# Substitutions at an antibody's interface with acylphosphatase

The starting design was an antibody Fv modelled against an acylphosphatase from Planctomycetota, where it lay across a helix and the neighboring strands. All structures and binding effects described here were predicted; none were measured.

Target sequence: MNIPTVRYVVRFHGEVQGVGFRANALSQSAGLAVRGFVRNESDGSVQLDVVGVERDLRELVARIEASMKPNIDYQETEKLPSEDRPDEFRIRFS

Starting design: VH: EVQLVQSGAEVKKPGSSVKVSCKASGGTFRKLLISWVRQAPGQGLEWMGAIFLIRGTTNYAQKFQGRVTITADESTSTAYMELSSLRSEDTAVYYCARSRMMVFSEVYWGQGTLVTVSS VL: NFMLTQPHSVSESPGKTVTISCTRSSGSIEYNDVQWYQQRPGSAPTTVIYENDFRPSGVPDRFSGSIDSSSNSASLTISGLKTEDEADYYCQSSERPSYPWIFGGGTKLTVL

This is the structural model for those sequences.
């Protein structure tokens, strides 16, 4: 039996655009089975939209927070039902 | 290290107001989400409202809407809760509690402030 | 808003295991994290579990949390019960967009 998956939609707020945030997020996913994307938003935030086993998603977010701590003021996390996605995690521009 | 220190106990008459303070030390005050929770004698915990300083937003429990005002002073790192039109059933210990809008952000509690409303 | 329902009291002997339930009336417990607080008589609450199953530093590993989406409930489990665990325990959760804190009614744990 497979462990259930979930979707996290996370918005990081602060000085998070133009600072290598999205590239760092990709690097931090190493060894984690996450599917989805990280994207700059028009309001100045960065959105992470990922599906995976919840422990892996929490670990990814924790790694991003630790590595980008000076740039993050706060984040908002929404947990949502899982959905089917390609087996990839990438930067998205739209 | 985060500490929350609240103002001392108060005795109030019905119909008056009380303003309880909560001084935060450790960390960055304006990034905090500060909640106010009360507990009447022998009763459970009851959320009254919160302030999220960096966004400048407040949110109040419906039960207290119109009687509670939550504010903060960044220069003193102090949050305030004011409850007006006091009644005897407002006798309770009032707590401030803080968190951050981040993963793995646990809640830290102040020591509590007893407010006694009696005629 | 929603309600969180806890048993009024539970009791168990030292060294044994107790589980305290917390059932959510509406909205999914799976998508809204649960915190657990311990309150000893005369003291402020302290966090023993946050975000469903994480322990703050200093909380013994005999405290654990879990959720069960099929029953829409959370559980606090305390193994190896000690007399100092005798306290009131509250679950707490929220939901977006306003994130009000909703507490369970509290459970008095007696260690006989």
């Amino acid at each position: 039996m497979n462990i259930p998956t979930v979707r996290y939609v996370v918005r990081f707020h602060g000085e998070v655009q133009g600072v290598g945030f999205r590239a760092n997020a990709l690097s931090q996913s190493a060894g984690l089975a996450v599917r989805g994307f990280v994207r700059n938003e028009s309001d100045g935030s960065v959105q992470l939209d990922v599906v995976g086993v919840e422990r892996d998603l929490r670990e990814l977010v924790a790694r991003i927070e630790a590595s980008m701590k000076p740039n993050i003021d706060y984040q908002e996390t929404e947990k949502l039902p899982s959905e089917d996605r390609p087996d990839e995690f990438r930067i998205r521009f739209s | 290290e985060v500490q929350l220190v609240q103002s001392g106990a108060e005795v109030k008459k019905p119909g008056s107001s009380v303003k309880v303070s909560c001084k935060a030390s450790g960390g960055t005050f304006r990034k905090l989400l500060i909640s106010w929770v009360r507990q009447a004698p022998g009763q459970g915990l009851e959320w009254m409202g919160a302030i999220f300083l960096i966004r400048g937003t407040t949110n109040y429990a419906q039960k207290f809407q119109g009687r509670v005002t939550i504010t903060a002073d960044e220069s003193t790192s102090t949050a305030y809760m004011e409850l007006s039109s006091l009644r005897s059933e407002d006798t309770a210990v009032y707590y401030c509690a803080r968190s951050r809008m981040m993963v793995f952000s646990e809640v830290y509690w102040g020591q509590g402030t007893l407010v006694t409303v009696s005629s | 808003n929603f309600m969180l329902t806890q048993p009024h009291s539970v009791s168990e002997s030292p060294g044994k295991t107790v589980t305290i339930s917390c059932t959510r009336s509406s909205g999914s417990i799976e998508y809204n994290d649960v915190q657990w607080y311990q309150q000893r008589p005369g003291s402020a609450p302290t966090t023993v579990i946050y975000e469903n199953d994480f322990r703050p530093s200093g909380v013994p590993d005999r405290f654990s949390g879990s959720i069960d989406s099929s029953s829409n409930s959370a559980s606090l489990t305390i193994s190896g019960l000690k007399t100092e665990d005798e306290a009131d325990y509250y679950c707490q959760s929220s939901e977006r967009p306003s994130y009000p804190w909703i507490f369970g009614g509290g459970t008095k744990l007696t260690v006989l």

Residues are numbered sequentially along each chain, not by an antibody scheme, and antibody residues are labeled heavy or light.

Heavy CDR3 reached the target helix, with heavy Met102 against target Glu65 and heavy Phe104 against target Arg58. Heavy CDR2 covered target Asp73 and Tyr74 on a strand. The light chain also met target Arg58 and extended to the strand's far end, around target Lys79. Each mutant was compared with the reference, meaning the best design up to that point.

## The strand and its flanking charges

The first mutant changed heavy phenylalanine 52 to arginine and heavy valine 103 to tyrosine. The phenylalanine had rested on target Tyr74, while the valine had touched target Gln75 and made a backbone hydrogen bond to target Glu65. Predicted binding was greatly reduced. No reliable pose emerged, so crowding by the tyrosine and a poorly accommodated arginine were only possible explanations.

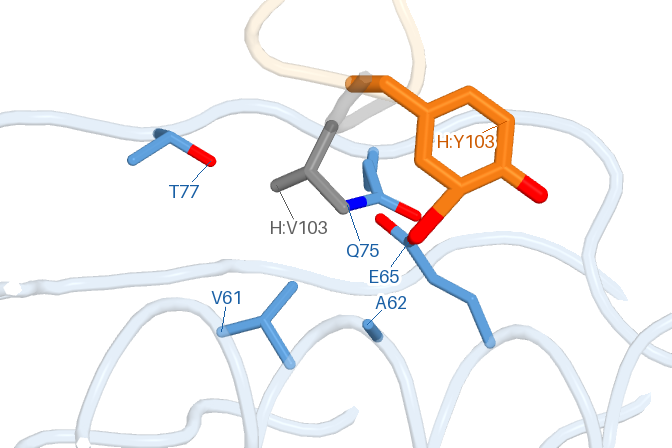
Heavy valine 103 (gray) to tyrosine (orange), with target Val61, Ala62, Glu65, Gln75 and Thr77 in blue. In every panel, a dashed line is a polar contact in that particular model; a bond that most other predictions lack is treated as absent in the text.

Heavy arginine 55 to tyrosine was paired with light glutamate 30 to tyrosine. The arginine had lain against target Tyr74 and formed a salt bridge with target Glu76; the glutamate had only grazed target Lys79. The pair was computed to be strongly unfavorable. The antibody could not be placed with confidence, though losing the salt bridge may have contributed.

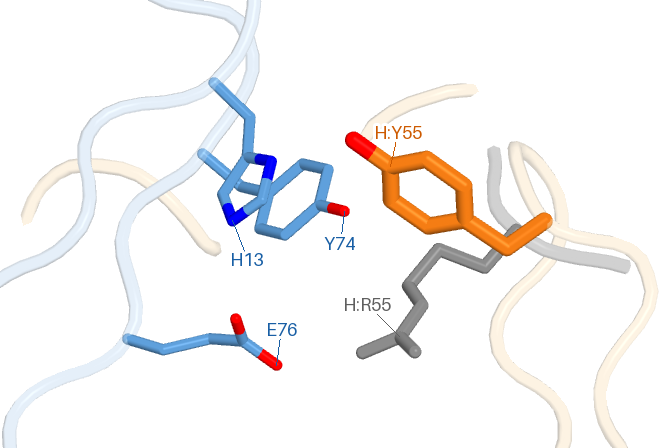
Heavy arginine 55 to tyrosine, overlaid on the reference pose near target His13, Tyr74 and Glu76.

Next came light aspartate 33 to glutamate and light phenylalanine 54 to lysine. The aspartate had bridged to target Lys79 while sitting near the like-charged target Glu54, and the phenylalanine had leaned on target Arg58. These substitutions were expected to hurt badly. There was no dependable pose to inspect, but a lysine beside that arginine could have been repelled.

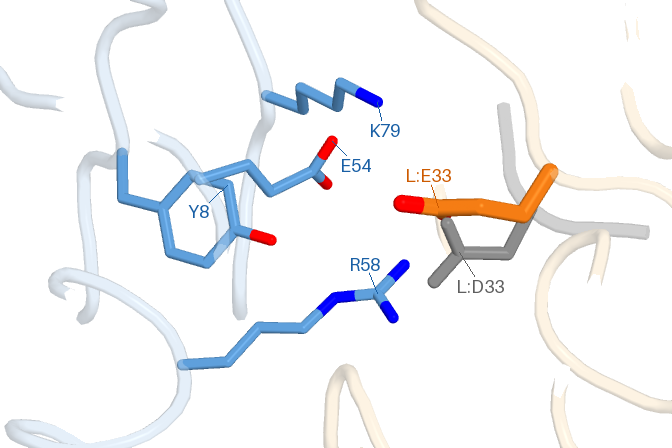
Light aspartate 33 to glutamate, with target Tyr8, Glu54, Arg58 and Lys79.

Another mutant combined heavy arginine 55 to asparagine with light phenylalanine 54 to aspartate. The arginine had engaged target Tyr74 and Glu76, and the ring had met target Arg58. The combination was predicted to be very harmful, and its pose was uncertain. Neither charge had fared well at light 54, suggesting that the flat ring mattered, although both mutants carried a second substitution.

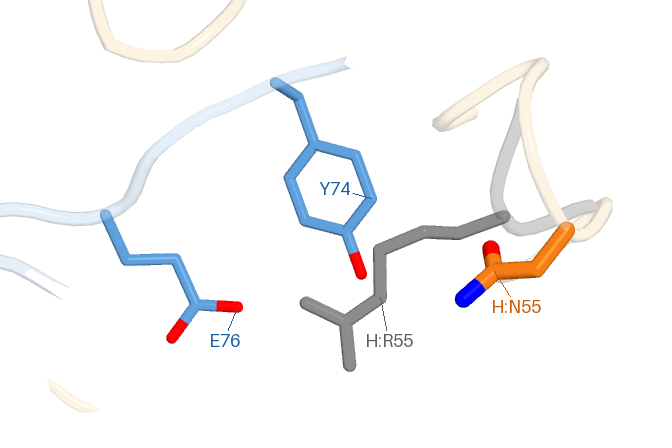
Heavy arginine 55 to asparagine, with target Tyr74 and Glu76.

Heavy isoleucine 54 to asparagine was tested with light tyrosine 31 to arginine. The isoleucine had covered target Asp73 and Tyr74, and the tyrosine had nestled among target Val6, Lys79, Leu80 and Pro81. Predicted binding was sharply reduced, leaving the starting design as the reference. No trustworthy pose was found, but the more polar side chains plausibly gave up useful nonpolar contact.

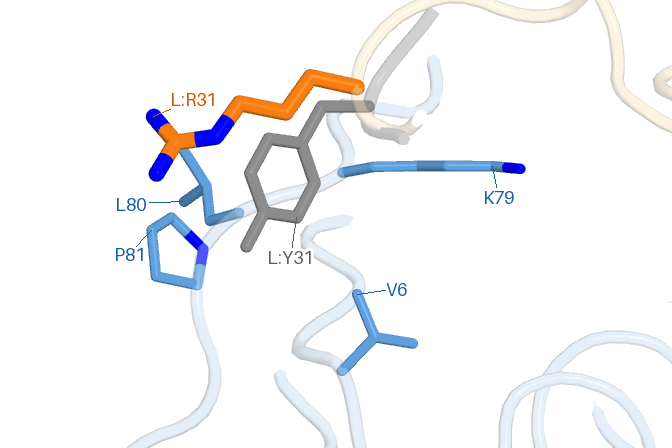
Light tyrosine 31 to arginine, overlaid on the reference pose near target Val6, Lys79, Leu80 and Pro81.

## The CDR3 loops and their surroundings

Heavy phenylalanine 52 to leucine and heavy valine 103 to leucine were then made together. The ring had contacted target Tyr74, and the valine had met target Gln75 and, through its backbone, Glu65. This mutant was computed to be favorable and became the reference.

Heavy Leu103 kept the backbone hydrogen bond and now reached target Arg58 and Val61. Heavy Leu52 had no stable contact, and the salt bridges from heavy Arg55 to target Glu76 and from light Arg96 to target Glu78 disappeared. A longer aliphatic side chain against the helix may have outweighed those losses, though neither substitution was tested alone.

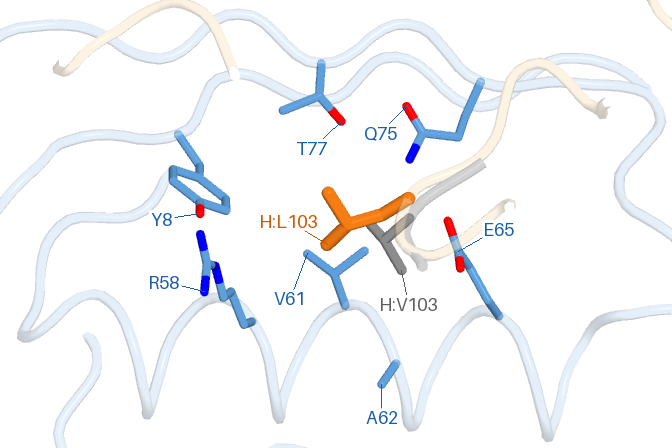
Heavy valine 103 to leucine, with target residues including Arg58, Val61, Glu65 and Gln75.

The following mutant changed heavy valine 107 to serine and light tyrosine 99 to arginine. Neither original residue had touched the target consistently. Predicted binding was improved, and both substitutions were carried forward. The new residues also lacked lasting contacts, and heavy Met102 lost contact with target Gln75, so the contacts did not explain the gain.

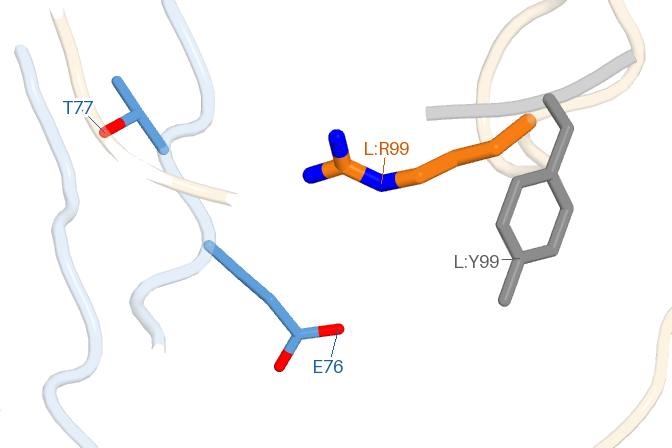
Light tyrosine 99 to arginine, with target Glu76 and Thr77.

Heavy arginine 100 to alanine was combined with a reversal, light arginine 99 to tyrosine. The heavy arginine had brushed target Ile72 and Asp73, while the light one had no regular partner. The pair was predicted to be harmful and was dropped. The alanine made no steady contact, the tyrosine just reached target Thr77, and heavy Met101 left target Glu76. Light Asp33 also came near the like-charged target Glu54. Removing positive charge may have weakened longer-range attraction to the acidic strand.

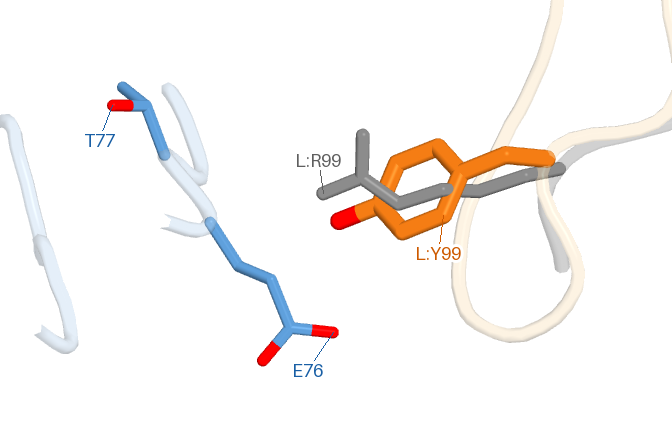
Light arginine 99 to tyrosine, with target Glu76 and Thr77.

## The helix face and the light chain beside it

Heavy leucine 103 to asparagine came with heavy phenylalanine 104 to aspartate. The leucine had touched target Arg58 and Val61 and bonded through its backbone to Glu65; the phenylalanine had covered target Arg58 and Ala62. The result was computed to be highly unfavorable. The asparagine only skimmed the target, the aspartate held no contact, and heavy Met101 lost its backbone hydrogen bond with target Gln75. Short polar side chains probably could not cover the helix's nonpolar surface, even with a positive arginine there to attract the aspartate.

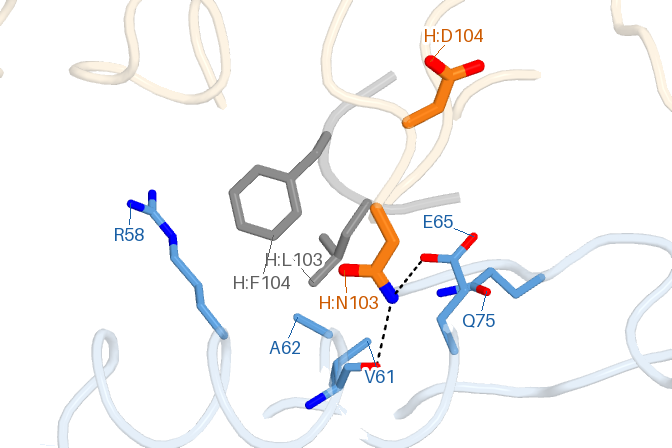
Heavy leucine 103 to asparagine and phenylalanine 104 to aspartate, with target Arg58, Val61, Ala62, Glu65 and Gln75.

The next pair was heavy methionine 102 to tyrosine and light asparagine 52 to arginine. The methionine had rested on target Glu65, and the asparagine had glanced off target Lys79. Predicted binding was much reduced. The tyrosine added contact with target Lys69 and Ile72, including a hydrogen bond to the latter's backbone. The arginine bridged to target Glu54 but sat near the positive target Arg58 and Lys79, and Lys79 switched its salt bridge from light Asp33 to light Glu51. Repulsion and rearrangement may have cost more than the new contacts returned.

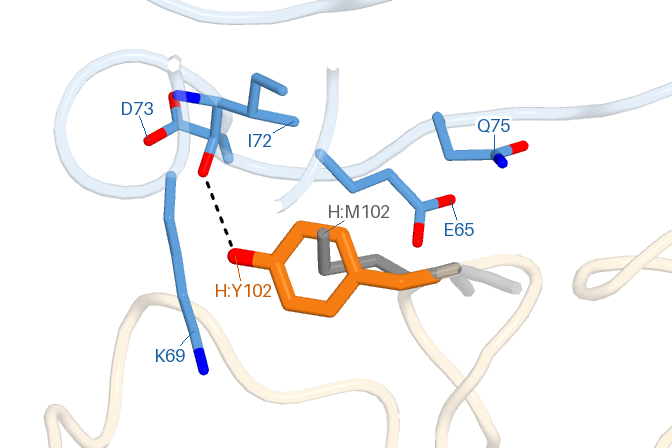
Heavy methionine 102 to tyrosine, with target residues including Glu65, Lys69 and Ile72.

Heavy methionine 102 to serine was then joined with light glutamate 51 to tryptophan. The methionine had contacted target Glu65, and the glutamate had formed a salt bridge with target Arg58. This mutant was expected to hurt considerably. The serine hydrogen-bonded to target Glu65 and the tryptophan lay on target Thr77 and Lys79. However, heavy Leu103 lost its backbone hydrogen bond and light Asp33 its salt bridge. The bulky ring may have disturbed the charge network, despite a new bridge from light Asp53 to target Arg58.

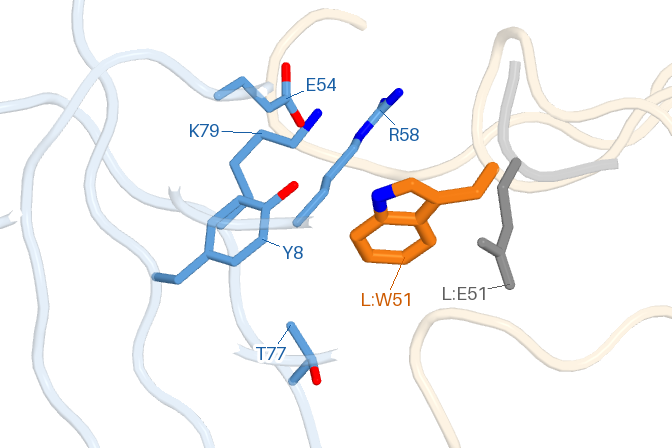
Light glutamate 51 to tryptophan, with target residues including Arg58, Thr77 and Lys79.

Heavy methionine 102 to tyrosine appeared again, now with light tyrosine 31 to glutamate. The methionine had touched target Glu65, and the light tyrosine had covered target Val6, Lys79, Leu80 and Pro81. The substitutions were predicted to be severely harmful. No convincing pose resulted, but a carboxylate seemed a poor match for that largely nonpolar patch.

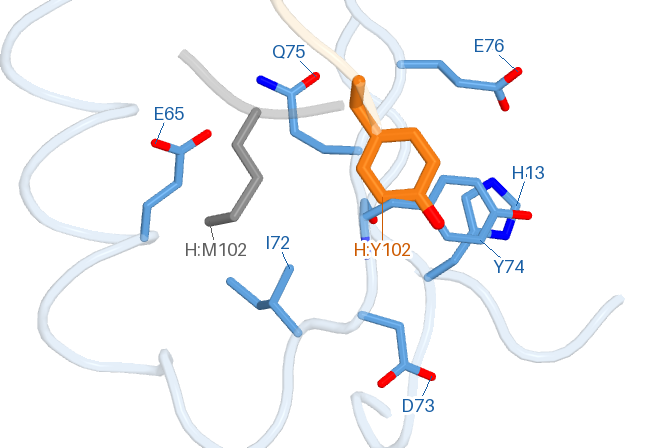
Heavy methionine 102 to tyrosine, overlaid on the reference pose with target residues including Glu65, Ile72 and Gln75.

Heavy methionine 102 to threonine was paired with heavy phenylalanine 104 to tyrosine. The former had met target Glu65, the latter target Arg58 and Ala62. Predicted binding was greatly reduced, and the reference again stood. The tyrosine kept the ring's contacts, whereas the threonine touched target Gln75 instead of Glu65. Light Asp33 and Glu95 approached the like-charged target Glu54 and Glu78, respectively. Methionine's flexible reach may have been hard to replace, though a cost from the added tyrosine hydroxyl could not be excluded.

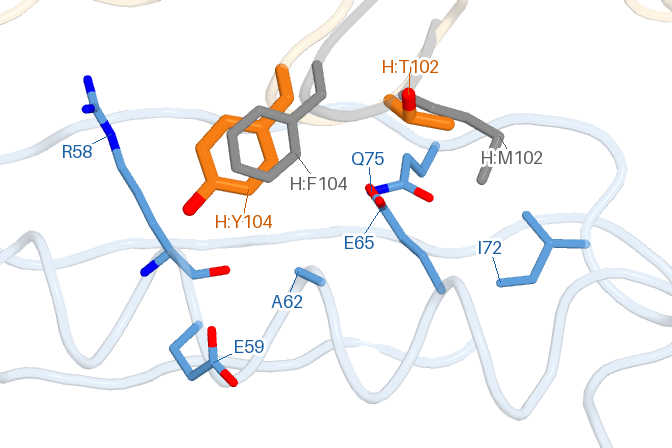
Heavy phenylalanine 104 to tyrosine and methionine 102 to threonine, with target residues including Arg58, Ala62, Glu65 and Gln75.

## Along the strand from target Asp73

Heavy leucine 52 to phenylalanine, a return to the starting residue, was combined with heavy serine 99 to arginine. In the current reference the leucine touched target Tyr74, while the serine had no persistent contact. The pair was predicted to be helpful, and this mutant became the reference.

The phenylalanine lay on target Tyr74, and the arginine held no contact of its own. Elsewhere, heavy Lys31 and Arg55 gained salt bridges to target Asp73 and Glu76, respectively, and heavy Met102 reached target Ile72. Heavy Lys31 gave up a hydrogen bond to that isoleucine's backbone, and heavy Met101 left target Tyr74 and Glu76. The ring may have positioned heavy Arg55, or the new arginine may have acted through charge or loop shape.

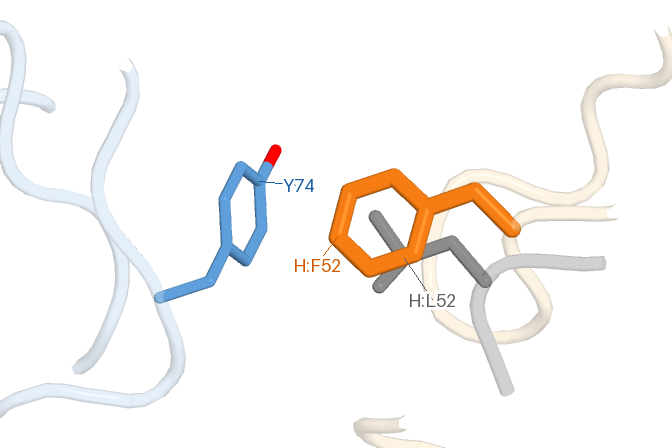
Heavy leucine 52 to phenylalanine, with target Tyr74.

Heavy methionine 101 to glutamine was tried with light tyrosine 31 to proline. The methionine had shared a backbone-to-backbone hydrogen bond with target Gln75, and the tyrosine had occupied its patch around target Val6 and Pro81. The mutant was computed to be very unfavorable and could not be placed reliably. Glutamine could in principle keep a backbone bond, so the lost aromatic ring or proline's rigidity seemed the likelier cause.

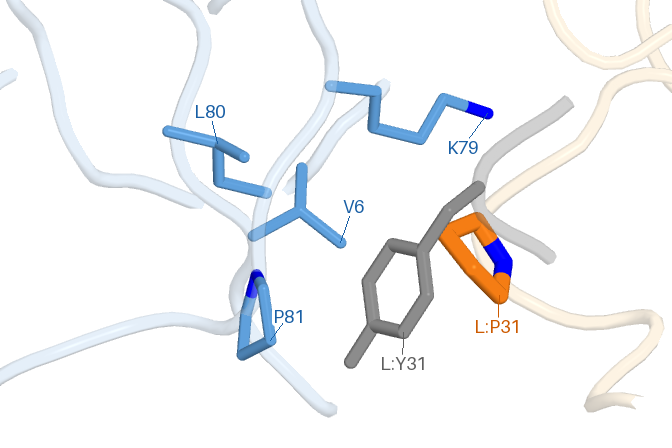
Light tyrosine 31 to proline, with target Val6, Lys79, Leu80 and Pro81.

Heavy arginine 55 to leucine came with heavy leucine 103 to histidine. The arginine had engaged target Tyr74 and Glu76; the leucine had covered target Arg58, Val61 and Ala62, with its backbone bonded to Glu65. Predicted binding was reduced, and neither substitution was kept. Heavy Leu55 still touched target Tyr74 but could not form the salt bridge. The histidine added hydrogen bonds to target Glu65, Gln75 and Thr77 while leaving Arg58 and Ala62. Because polar groups must shed water to form such bonds, these probably did not repay the losses.

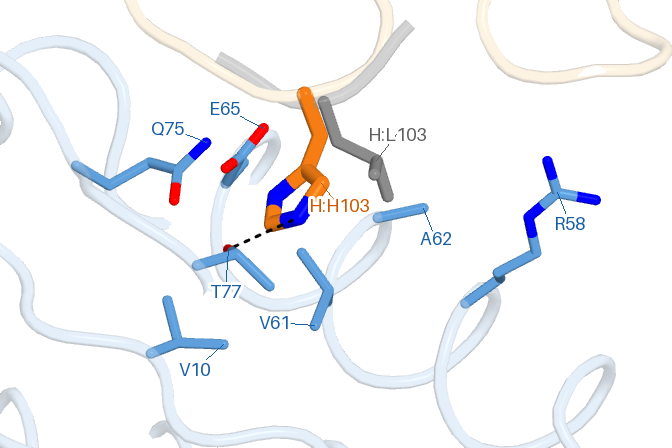
Heavy leucine 103 to histidine, with target residues including Val61, Glu65, Gln75 and Thr77.

## The whole interface

The best design carried heavy serine 99 to arginine, heavy valine 103 to leucine, heavy valine 107 to serine and light tyrosine 99 to arginine. Its predicted binding was greatly improved over the start, and its interface was modelled with confidence.

Final design: VH: EVQLVQSGAEVKKPGSSVKVSCKASGGTFRKLLISWVRQAPGQGLEWMGAIFLIRGTTNYAQKFQGRVTITADESTSTAYMELSSLRSEDTAVYYCARRRMMLFSESYWGQGTLVTVSS VL: NFMLTQPHSVSESPGKTVTISCTRSSGSIEYNDVQWYQQRPGSAPTTVIYENDFRPSGVPDRFSGSIDSSSNSASLTISGLKTEDEADYYCQSSERPSRPWIFGGGTKLTVL

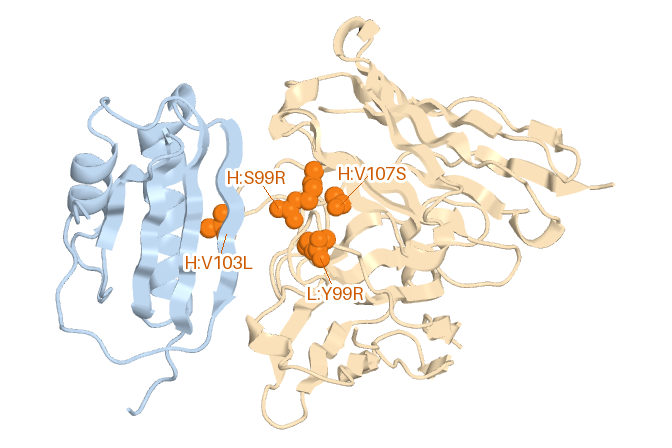
The final complex, with the target in pale blue, the antibody in pale orange and side chains that differ from the start as orange spheres.

Because substitutions always came in pairs, the preferences of single positions remained inferences. On the target helix, the predictions favored nonpolar cover for Arg58, Val61 and Ala62, supplied by heavy Leu103 and Phe104, with light Phe54 also against the arginine. They favored a flexible methionine at heavy 102, flanked by backbone hydrogen bonds from heavy 101 to target Gln75 and from heavy 103 to target Glu65.

Along the strand, they favored hydrophobic heavy Phe52 and Ile54 over target Tyr74, and aromatic light Tyr31 at the patch around target Pro81. Matching charges surrounded these contacts: positive heavy Lys31 and Arg55 faced target Asp73 and Glu76, while negative light Asp33 and Glu51 faced target Lys79 and Arg58. Arginines at heavy 99 and light 99 accompanied predicted gains without steady contact.

The predictions disfavored trading the light chain's contacting rings for charged residues or proline, placing polar side chains at heavy 103 and 104, and adding positive charge beside target Arg58 and Lys79. They favored keeping nonpolar cover and matched charges over exchanging them for extra hydrogen bonds.